The starting design is an antibody Fv that sits against a largely helical patch of the DsrE protein from Aquificota. All structures and outcomes here are computed rather than measured, so even a convincing effect on binding remains a prediction.

The target: MAKKKVVSIIKSNPFGWKTFEALRQAVGMALDHQVSVVFMRDGVFALTNWNPNLIGVPSFDKSIEALGMLNARIIVNKECLGDRGITKLKDFGVEIEILSKNEICQIINEAEVVITW

The starting design: VH: QVQLQQSGPRLVRPSQTLSLTCAISGDSVNKRGRFWSWIRQSPSRGLEWLGRTAYISKWSNDYAVSVKSRITVNPDTSRNQFTLQLNSVTPEDTALYYCARSHIDDGLPGDWLFDYWGQGTLVTVSS VL: QSALTQPASVSGSPGQSITISCTGTSSDVGDSDDVNWYQQHPDKAPKVLLYEVSKRASGVSSRFSGSKSGNTASLTISGLQAEDQADYHCSSRLDKKTLVFGGGTKLTVL

Predicted structure:
């Protein structure tokens, strides 16, 4: 299987199953591919300090930690955080890159596969 | 089917090095997302995780604090196996030693869930 | 390092329910969704029973259930059967790079 540059864009809010499923897929792809996960729009709330188990959604912690172990990039849009008044992210113990729209556009332009959620 | 086959001496004298080997079939020691651990069991202490090795972008190791100064876990990709070296053993290191696998996959299980185990090797440390 | 605390032994009669506790600290069991349970019959290696506190491994009966409250995880076996007689071990991530087991519990089916 040829190694590819994959970008997974998470735009949906985390209160449904889309965010968890996107993260599971990203972990699976990161085993064989170069993966970047980009949170934007209401997707950025997934990285705030709240408890998914209270609404029946599995925790994101294991998937985010696995992405860090597999050297996947975890990116959140700076403007989307600002627009939502988010000043602190949950500490997952992995590097999370806060990037501008223009920087994210460059990453998307260099990708071979783009998936949106 | 993944199988882990252990080998190594069953009697080691105090102050010497305990060395064990775990041969892998049905999987690869250098497959990304695989973690290869050594765990021991004694009546007084129960199960005790000792350390692990894994290949992600490079080889990395994690060791339990209690043995960190004495332990080495080494992979051998050419023979598809990994080894335990435990230096300066005392009778307190007498135990049943297991090798075990854990893994990261697309959401199942976790890198701390041991899904395959070796058959166990009882090592006695005695003069 | 501190082992997680389990009762040394538990007993029950066929058909009854029993619970085995696994108590740690806020920094391991309290902080972690990585509490796992293993069943070990005599002269055999442990095998996975539950993972992530309450999820059953493939092929494990629904009679086995798990929960966590505060710093204590619990394994409950309902409808106790003779083949459930075994040792039971819990584990929890101590931090991202290390793991700790409980002392183990011997279950006797009367």
């Amino acid at each position: 299987m040829a190694k590819k540059k994959v970008v997974s864009i998470i735009k949906s809010n985390p209160f449904g199953w889309k965010t968890f499923e996107a993260l599971r897929q990203a972990v699976g792809m990161a085993l064989d591919h170069q993966v970047s996960v980009v949170f934007m729009r209401d997707g950025v709330f997934a990285l705030t300090n709240w408890n998914p188990n209270l609404i029946g959604v599995p925790s994101f912690d294991k998937s985010i930690e696995a992405l860090g172990m597999l050297n996947a990039r975890i990116i959140v849009n700076k403007e989307c955080l600002g627009d939502r008044g988010i000043t602190k992210l949950k500490d997952f113990g992995v590097e999370i890159e806060i990037l501008s729209k223009n920087e994210i556009c460059q990453i998307i332009n260099e990708a071979e596969v783009v998936i949106t959620w | 089917q993944v199988q882990l086959q252990q080998s190594g001496p069953r009697l080691v004298r105090p102050s010497q090095t305990l060395s064990l080997t775990c041969a892998i079939s049905g999987d690869s020691v250098n497959k990304r997302g695989r973690f290869w651990s050594w765990i021991r069991q004694s009546p007084s202490r129960g199960l005790e995780w000792l350390g692990r090795t894994a290949y992600i972008s490079k080889w990395s190791n994690d060791y339990a604090v209690s043995v960190k100064s004495r332990i080495t876990v080494n992979p051998d990709t050419s023979r598809n196996q990994f080894t335990l070296q435990l230096n300066s053993v005392t009778p307190e290191d007498t135990a049943l030693y297991y090798c075990a696998r854990s893994h990261i996959d697309d959401g199942l299980p976790g890198d701390w869930l041991f899904d395959y185990w070796g058959q166990g090797t009882l090592v006695t440390v005695s003069s | 390092q501190s082992a997680l605390t389990q009762p040394a032994s538990v007993s029950g009669s066929p058909g009854q329910s029993i619970t085995i506790s696994c108590t740690g600290t806020s920094s391991d069991v309290g902080d972690s969704d990585d509490v796992n349970w293993y069943q070990q019959h005599p002269d055999k290696a442990p095998k996975v029973l539950l993972y992530e506190v309450s999820k059953r491994a493939s092929g494990v009966s629904s009679r086995f259930s798990g929960s966590k409250s505060g710093n204590t995880a619990s394994l409950t076996i309902s409808g106790l059967q003779a083949e459930d007689q075994a040792d039971y071990h819990c584990s929890s991530r101590l931090d991202k790079k290390t793991l700790v087991f409980g002392g183990g519990t011997k279950l006797t089916v009367l």

Residues are numbered sequentially along each chain, not by an antibody scheme. Heavy Ile56 in CDR-H2 rests on target Leu70, while CDR-H3 covers target Ala66 and Met69 and reaches Arg24. Heavy Arg32 in CDR-H1 hydrogen-bonds to the target's backbone, and heavy Ser57 to target Asn71. Light Asp34 and Glu52 form salt bridges with target Lys62, and light Arg93 with target Glu65. This design is the first baseline.

Q: What comes of heavy Gly33Lys + Asp105Asn + Gly107Met + Leu108Ile? Gly33 grazes target Leu31, Asp105 target Val27 and Leu31, and Gly107 target Arg24, while Leu108 has no consistent partner.

A: The design is a far poorer predicted binder, and the baseline stays. It cannot be placed reliably on the target. Long side chains may not fit where the glycines sit, but no single substitution can be blamed.

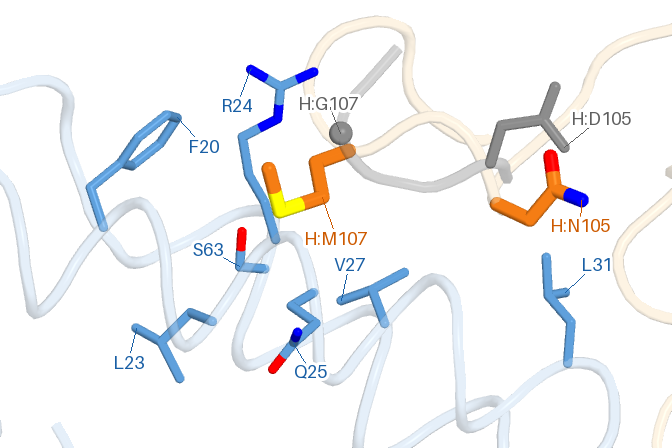
Heavy Gly107Met + Asp105Asn, overlaid on the baseline pose near target Arg24, Val27 and Leu31, with old side chains gray, new ones orange and target residues blue. The close-ups each come from a single predicted structure, whose polar contacts are dashed; some don't hold up in repeat predictions, and the text doesn't count them.

Q: How about heavy Arg32Asn + heavy Asp106Pro + light Arg93Ala + light Lys96Ile? Arg32 hydrogen-bonds to the backbone of target Ala30, Leu31 and Leu70, and Lys96 to that of target Gly93. Asp106 bonds to target Arg24 through its own backbone, and Arg93 pairs with target Glu65.

A: It underperforms badly in silico, with no dependable pose. Alanine and isoleucine side chains offer neither charge nor hydrogen bonds, and proline restricts the backbone, so several losses may add up.

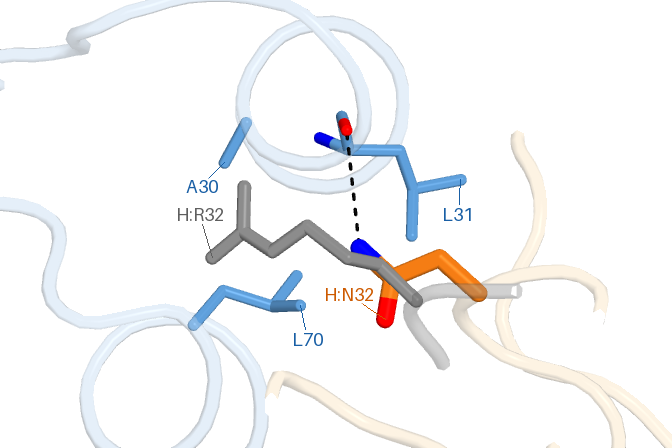
Heavy Arg32Asn beside target Ala30, Leu31 and Leu70.

Q: What follows from heavy Arg32Phe + Asp106Gln + Gly107Tyr + Gly110Lys? Arg32 and Asp106 make the hydrogen bonds just described, Gly107 brushes target Arg24, and Gly110 brushes target Lys62.

A: The set is computed to be strongly unfavorable, and its placement is uncertain. Replacing the glycines may distort CDR-H3, and the new lysine could be repelled by target Lys62.

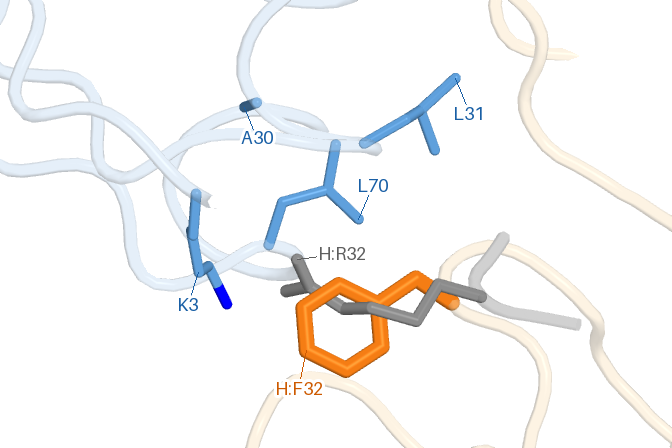
Heavy Arg32Phe with target Lys3, Ala30, Leu31 and Leu70.

Q: What does heavy Asp106Thr do alone, given the aspartate's backbone hydrogen bond to target Arg24?

A: The design is about level by the score, so the baseline is unchanged. Threonine keeps the bond, though heavy Ile104 loses touch with target Ala66. A contact made through the backbone plausibly leaves some freedom in the side chain.

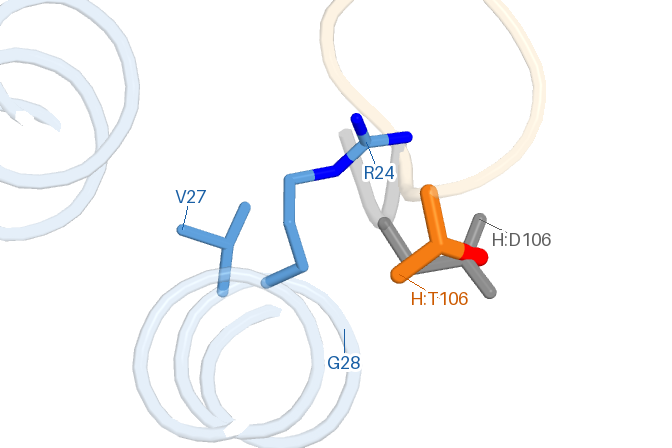
Heavy Asp106Thr near target Arg24, Val27 and Gly28.

Q: And heavy Arg32Asn alone, replacing the arginine that bonds to the backbone of target Ala30, Leu31 and Leu70?

A: This is expected to be a stronger binder, and it becomes the baseline. The shorter, neutral asparagine keeps only the bond to target Leu31. Heavy Ile104 now meets target Leu70 and heavy Leu108 meets target Phe20 and Val27, while heavy Ser57 loses its bond to target Asn71 and light Asp34 its packing against target Lys62. The smaller residue may let CDR-H3 settle onto nonpolar surface. The earlier design containing Arg32Asn therefore probably suffers from its other substitutions, or from the combination.

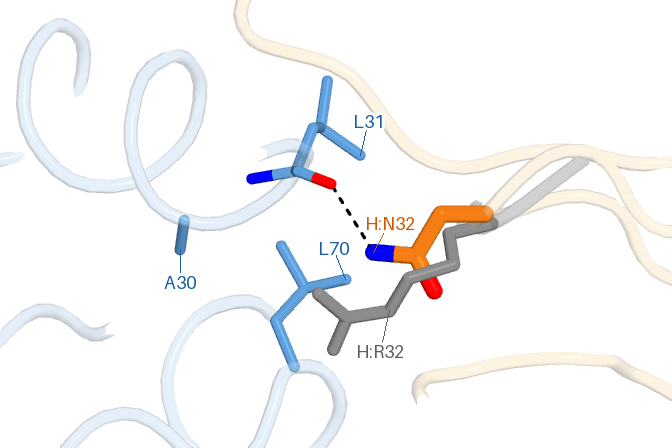
Heavy Arg32Asn next to target Ala30, Leu31 and Leu70.

Q: Where does heavy Gly33Ile + heavy Ile56His + heavy Leu108Tyr + light Arg93His lead? Gly33 skims target Leu31, Ile56 lies on target Met69 and Leu70, and Arg93 pairs with target Glu65. Leu108 contacts target Phe20, Val27 and Ser63, and its backbone bonds to target Lys62.

A: By the score it is far inferior, and no trustworthy pose emerges. Histidine is mostly neutral and fairly polar, so it may stand in poorly for both a charged arginine and a greasy isoleucine.

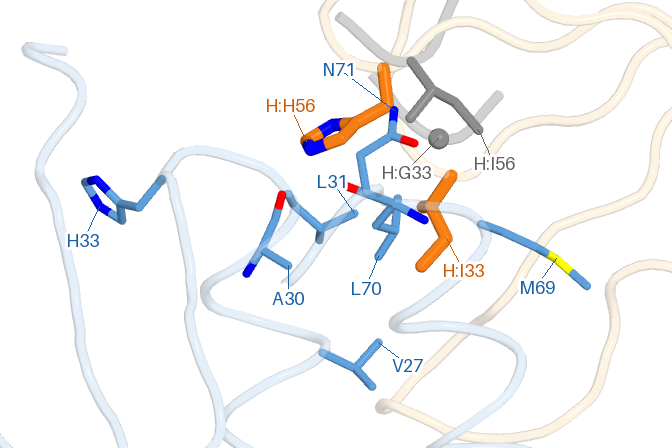
Heavy Ile56His + Gly33Ile with target residues including Leu31, Met69 and Leu70.

Q: How does heavy Ile56Ala + Asp111Pro fare? Both original residues lie against target Met69, and Ile56 also touches target Leu70.

A: It outperforms the baseline in silico, and both substitutions are carried forward. Ala56 still touches target Leu70 and adds a backbone hydrogen bond to target Asn71. Pro111 rests on target Met69, joined by heavy Trp112. Heavy Asn32 gains packing with target Leu31 and heavy Pro109 with target Lys62, while the recently gained contacts of heavy Ile104 and Leu108 disappear. Proline may suit a nonpolar methionine better than aspartate does, and may steady the loop, but its share cannot be separated from the alanine's.

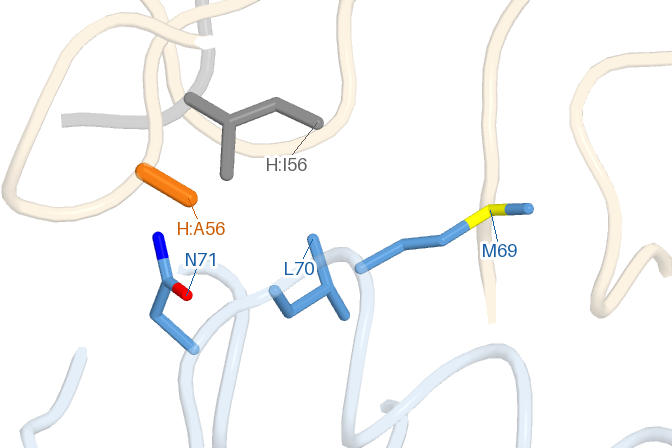
Heavy Ile56Ala beside target Met69, Leu70 and Asn71.

Q: What about heavy Gly107Thr + light Arg93Tyr? The glycine just reaches target Arg24, and the arginine forms a salt bridge with target Glu65.

A: A much weaker binder is expected. Thr107 finds no lasting contact, and Tyr93 only grazes target Glu65 and Met69. Light Asp34 now lies close to target Glu65, so removing the positive charge may trade attraction for repulsion.

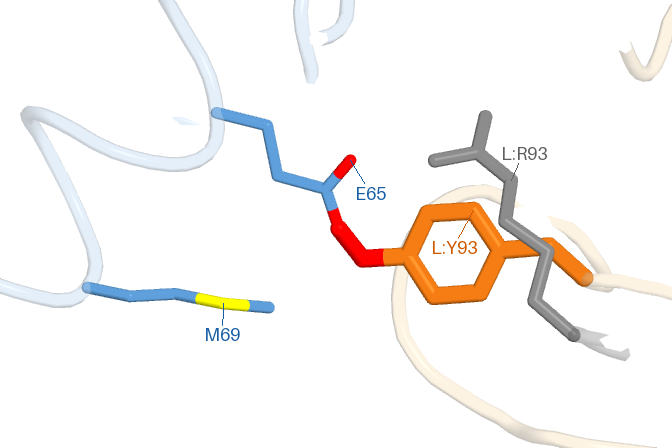
Light Arg93Tyr with target Glu65 and Met69.

Q: Heavy Ile104 sits on target Ala66 and Met69. What happens with heavy Ile104Trp?

A: The substitution is computed to be highly unfavorable. Tryptophan keeps those partners and adds target Leu70, but heavy Asp106 no longer packs against target Arg24, nor heavy Pro109 against target Lys62. The large ring may gain its local contact by displacing the rest of the loop.

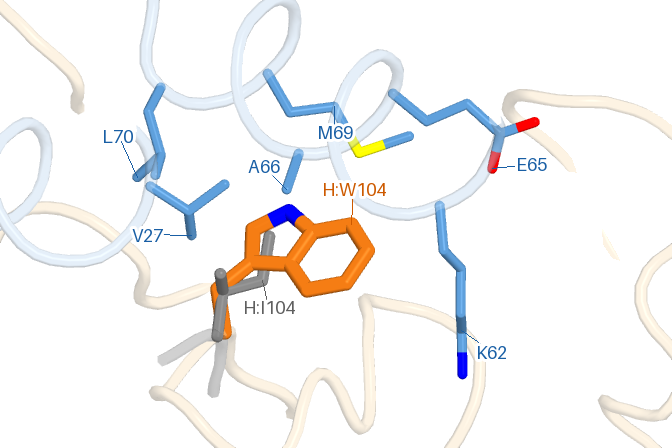
Heavy Ile104Trp among target residues including Ala66, Met69 and Leu70.

Q: What is the effect of heavy Pro109Leu + light Asp34Tyr? Both original residues engage target Lys62, the proline by packing and the aspartate by a salt bridge.

A: The result is a poorer predicted binder. Leu109 has no stable contact, and Tyr34 leans on target Lys62 while light Asp33 takes over the salt bridge. Heavy Asn32 loses its hydrogen bond to target Leu31, and heavy Asp106 its packing with target Arg24. The replacement charge pair apparently does not cover these losses.

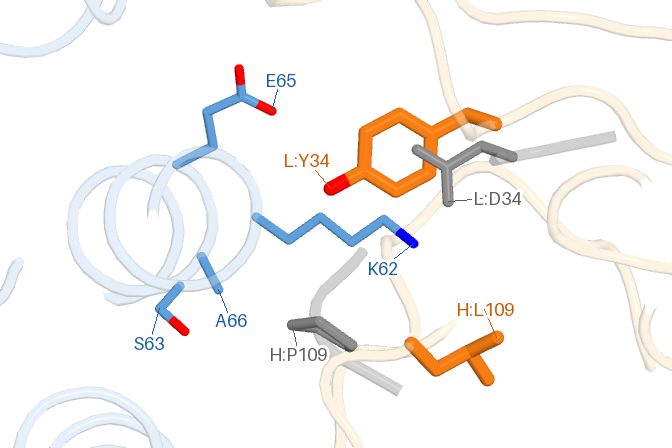
Light Asp34Tyr + heavy Pro109Leu near target Lys62, Ser63, Glu65 and Ala66.

Q: Heavy Phe35 and Pro111 both press against target Met69. How does heavy Phe35Lys + Pro111Val turn out?

A: It underperforms by a wide margin in silico and has no reliable pose. A charge beside the methionine is a plausible cost, as is losing proline's hold on the loop shape.

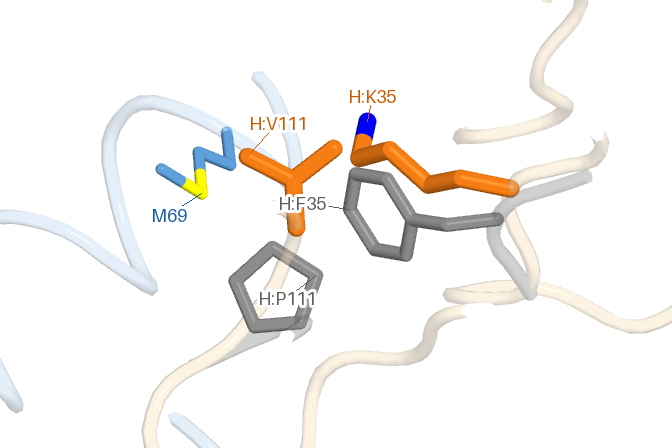
Heavy Pro111Val + Phe35Lys around target Met69.

Q: What does light Lys96Pro do? In this baseline the lysine lies along target Glu65, Phe92 and Gly93 and forms a salt bridge with that glutamate.

A: The design is expected to be a far weaker binder. Proline makes only glancing contact with those residues and target Met69, and CDR-H3 loses packing at target Arg24 and Lys62. Lysine's reach and charge probably both matter, though proline may also bend CDR-L3.

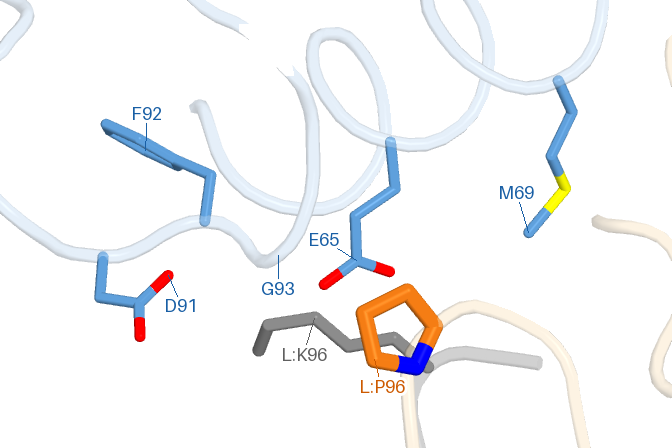
Light Lys96Pro with target Glu65, Met69, Asp91, Phe92 and Gly93.

Q: And light Leu94Val, where the leucine has no regular contact with the target?

A: It is inferior by the score. Valine has no regular contact either, and heavy Ile104 gains one with target Leu70. The contacts do not explain this result.

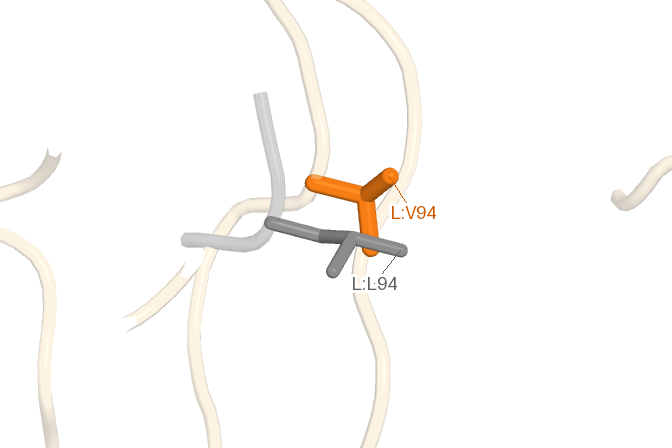
Light Leu94Val, with no target residue near enough to draw.

Q: What comes of heavy Ser57Val + heavy Ile104Val + heavy Pro109Glu + light Asp34Pro? Ser57 skims target Lys3 and Asn71, Ile104 covers target Ala66 and Met69, and Pro109 and Asp34 hold target Lys62.

A: The combination is computed to be very unfavorable. Val57 meets target Asn71, and Val104 shifts to target Leu70. Glu109 finds no steady partner, and Pro34 hardly reaches target Lys62. A looser hold on target Lys62 and Met69 is a likely cause.

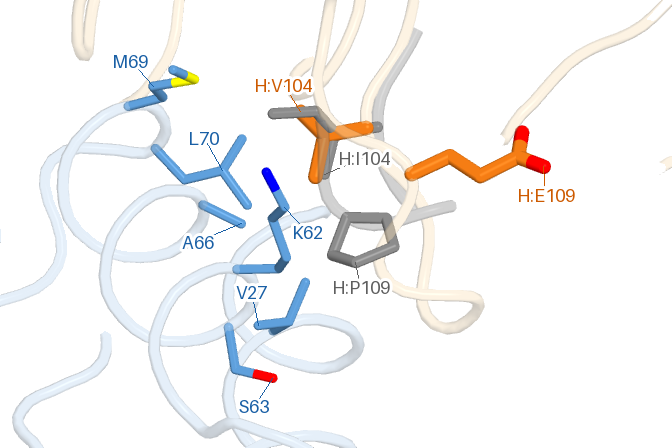
Heavy Ile104Val + Pro109Glu near target Lys62, Ala66, Met69 and Leu70.

Q: How about heavy Gly33Asn + heavy Ser57His + heavy Ile104Thr + light Arg93Gly? Gly33 brushes target Leu31 and Leu70, and Ser57 target Lys3 and Asn71. Ile104 rests on target Ala66 and Met69, and Arg93 pairs with target Glu65.

A: This is a much poorer predicted binder, with no convincing placement. It removes a salt-bridging side chain and puts a polar group at a nonpolar contact, either of which could contribute.

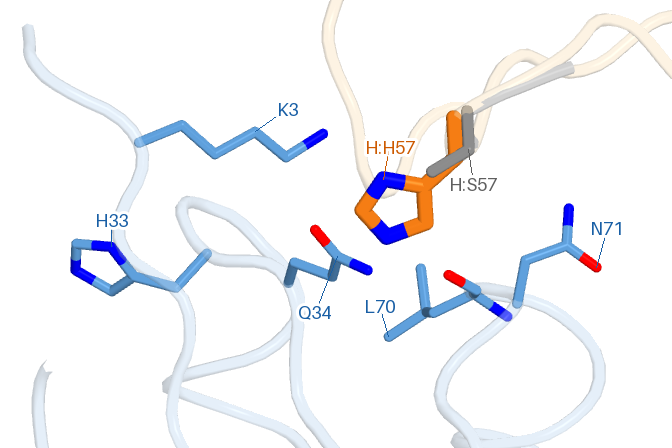
Heavy Ser57His, overlaid on the baseline pose near target Lys3, Leu70 and Asn71.

Q: What follows from heavy Ala54Tyr + heavy Asp106Met + heavy Gly107Asp + light Arg93Lys? Ala54 has no steady partner, Asp106 lies against target Arg24, Gly107 grazes that same arginine, and Arg93 pairs with target Glu65.

A: The design is superior by the score and becomes the baseline. Asp107 forms a salt bridge with target Arg24 while Met106 keeps the packing there. Lys93 preserves the bridge to target Glu65, Tyr54 lightly touches target Met69, and heavy Ser57 settles against target Asn71. The new charge pair is an appealing explanation, although no design isolates it.

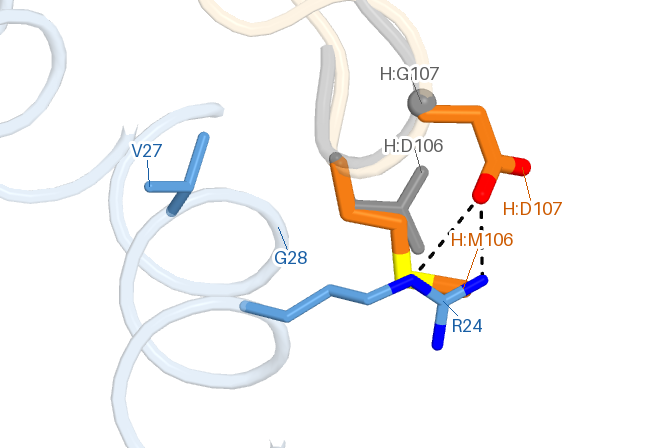
Heavy Asp106Met + Gly107Asp beside target Arg24, Val27 and Gly28.

Q: Where does heavy Gly33Asn + heavy Asp107Gly + heavy Pro109Gln + light Glu52Asp lead? Gly33 skims target Leu31 and Leu70, Asp107 pairs with target Arg24, Pro109 rests on target Lys62, and Glu52 pairs with that lysine.

A: It underperforms heavily in silico, and the baseline stays. Asn33 touches target Leu31 as heavy Asn32 loses that packing. Gln109 contacts target Val27, Lys62 and Ser63, hydrogen-bonding to the serine, and Asp52 keeps its salt bridge. Gly107, however, lets go of target Arg24. Losing that bridge, or the proline's rigidity, may outweigh the added contacts.

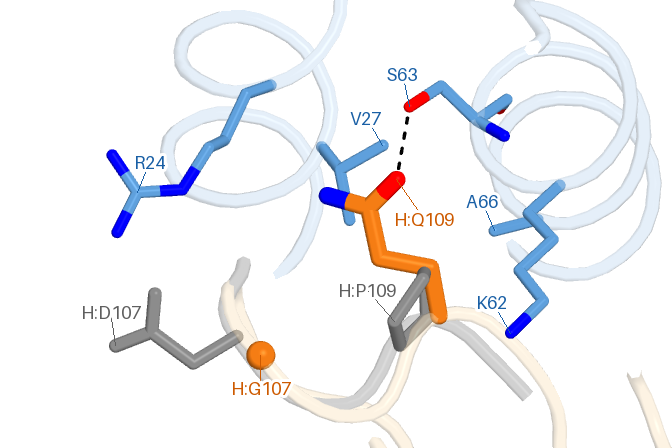
Heavy Pro109Gln + Asp107Gly with target Arg24, Val27, Lys62, Ser63 and Ala66.

The best design overall carries heavy Arg32Asn + Ala54Tyr + Ile56Ala + Asp106Met + Gly107Asp + Asp111Pro, together with light Arg93Lys. It is expected to be a far stronger binder than the starting design, and its interface is modelled with confidence.

Its sequence: VH: QVQLQQSGPRLVRPSQTLSLTCAISGDSVNKNGRFWSWIRQSPSRGLEWLGRTYYASKWSNDYAVSVKSRITVNPDTSRNQFTLQLNSVTPEDTALYYCARSHIDMDLPGPWLFDYWGQGTLVTVSS VL: QSALTQPASVSGSPGQSITISCTGTSSDVGDSDDVNWYQQHPDKAPKVLLYEVSKRASGVSSRFSGSKSGNTASLTISGLQAEDQADYHCSSKLDKKTLVFGGGTKLTVL

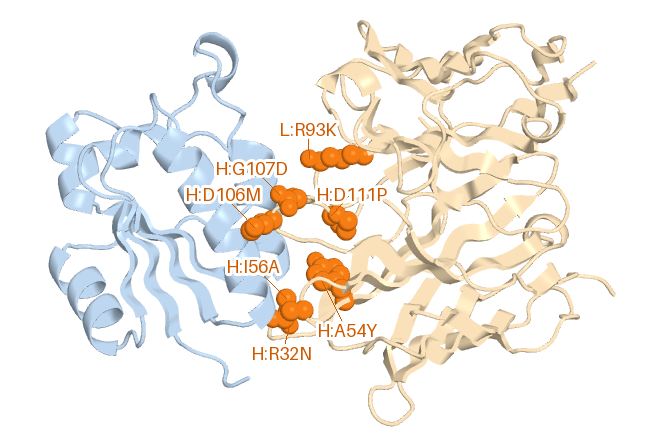
The whole final complex, with the target pale blue, the binder pale orange and side chains that differ from the start as orange spheres.

What, then, does this target want? The predictions favor nonpolar cover for target Ala66, Met69 and Leu70, supplied by heavy Phe35, Ala56, Ile104 and Pro111. Beside these they favor compact polar residues, with heavy Asn32 at target Leu31 and heavy Ser57 at target Asn71.

They also favor an opposite charge for each of the site's main charged residues. Heavy Asp107 answers target Arg24, with heavy Met106 packed alongside. Light Asp34 and Glu52 answer target Lys62, supported by heavy Pro109. Positive side chains at light positions 93 and 96 answer target Glu65.

Single substitutions argue against tryptophan's bulk at heavy 104, proline at light 96 and valine at light 94. Grouped substitutions argue, less directly, against replacing heavy Gly33 or Pro109, putting a charge at heavy 35, or removing the charge at light 93. Extra contacts are a poor guide in these predictions when they come at the cost of a salt bridge or the seating of CDR-H3.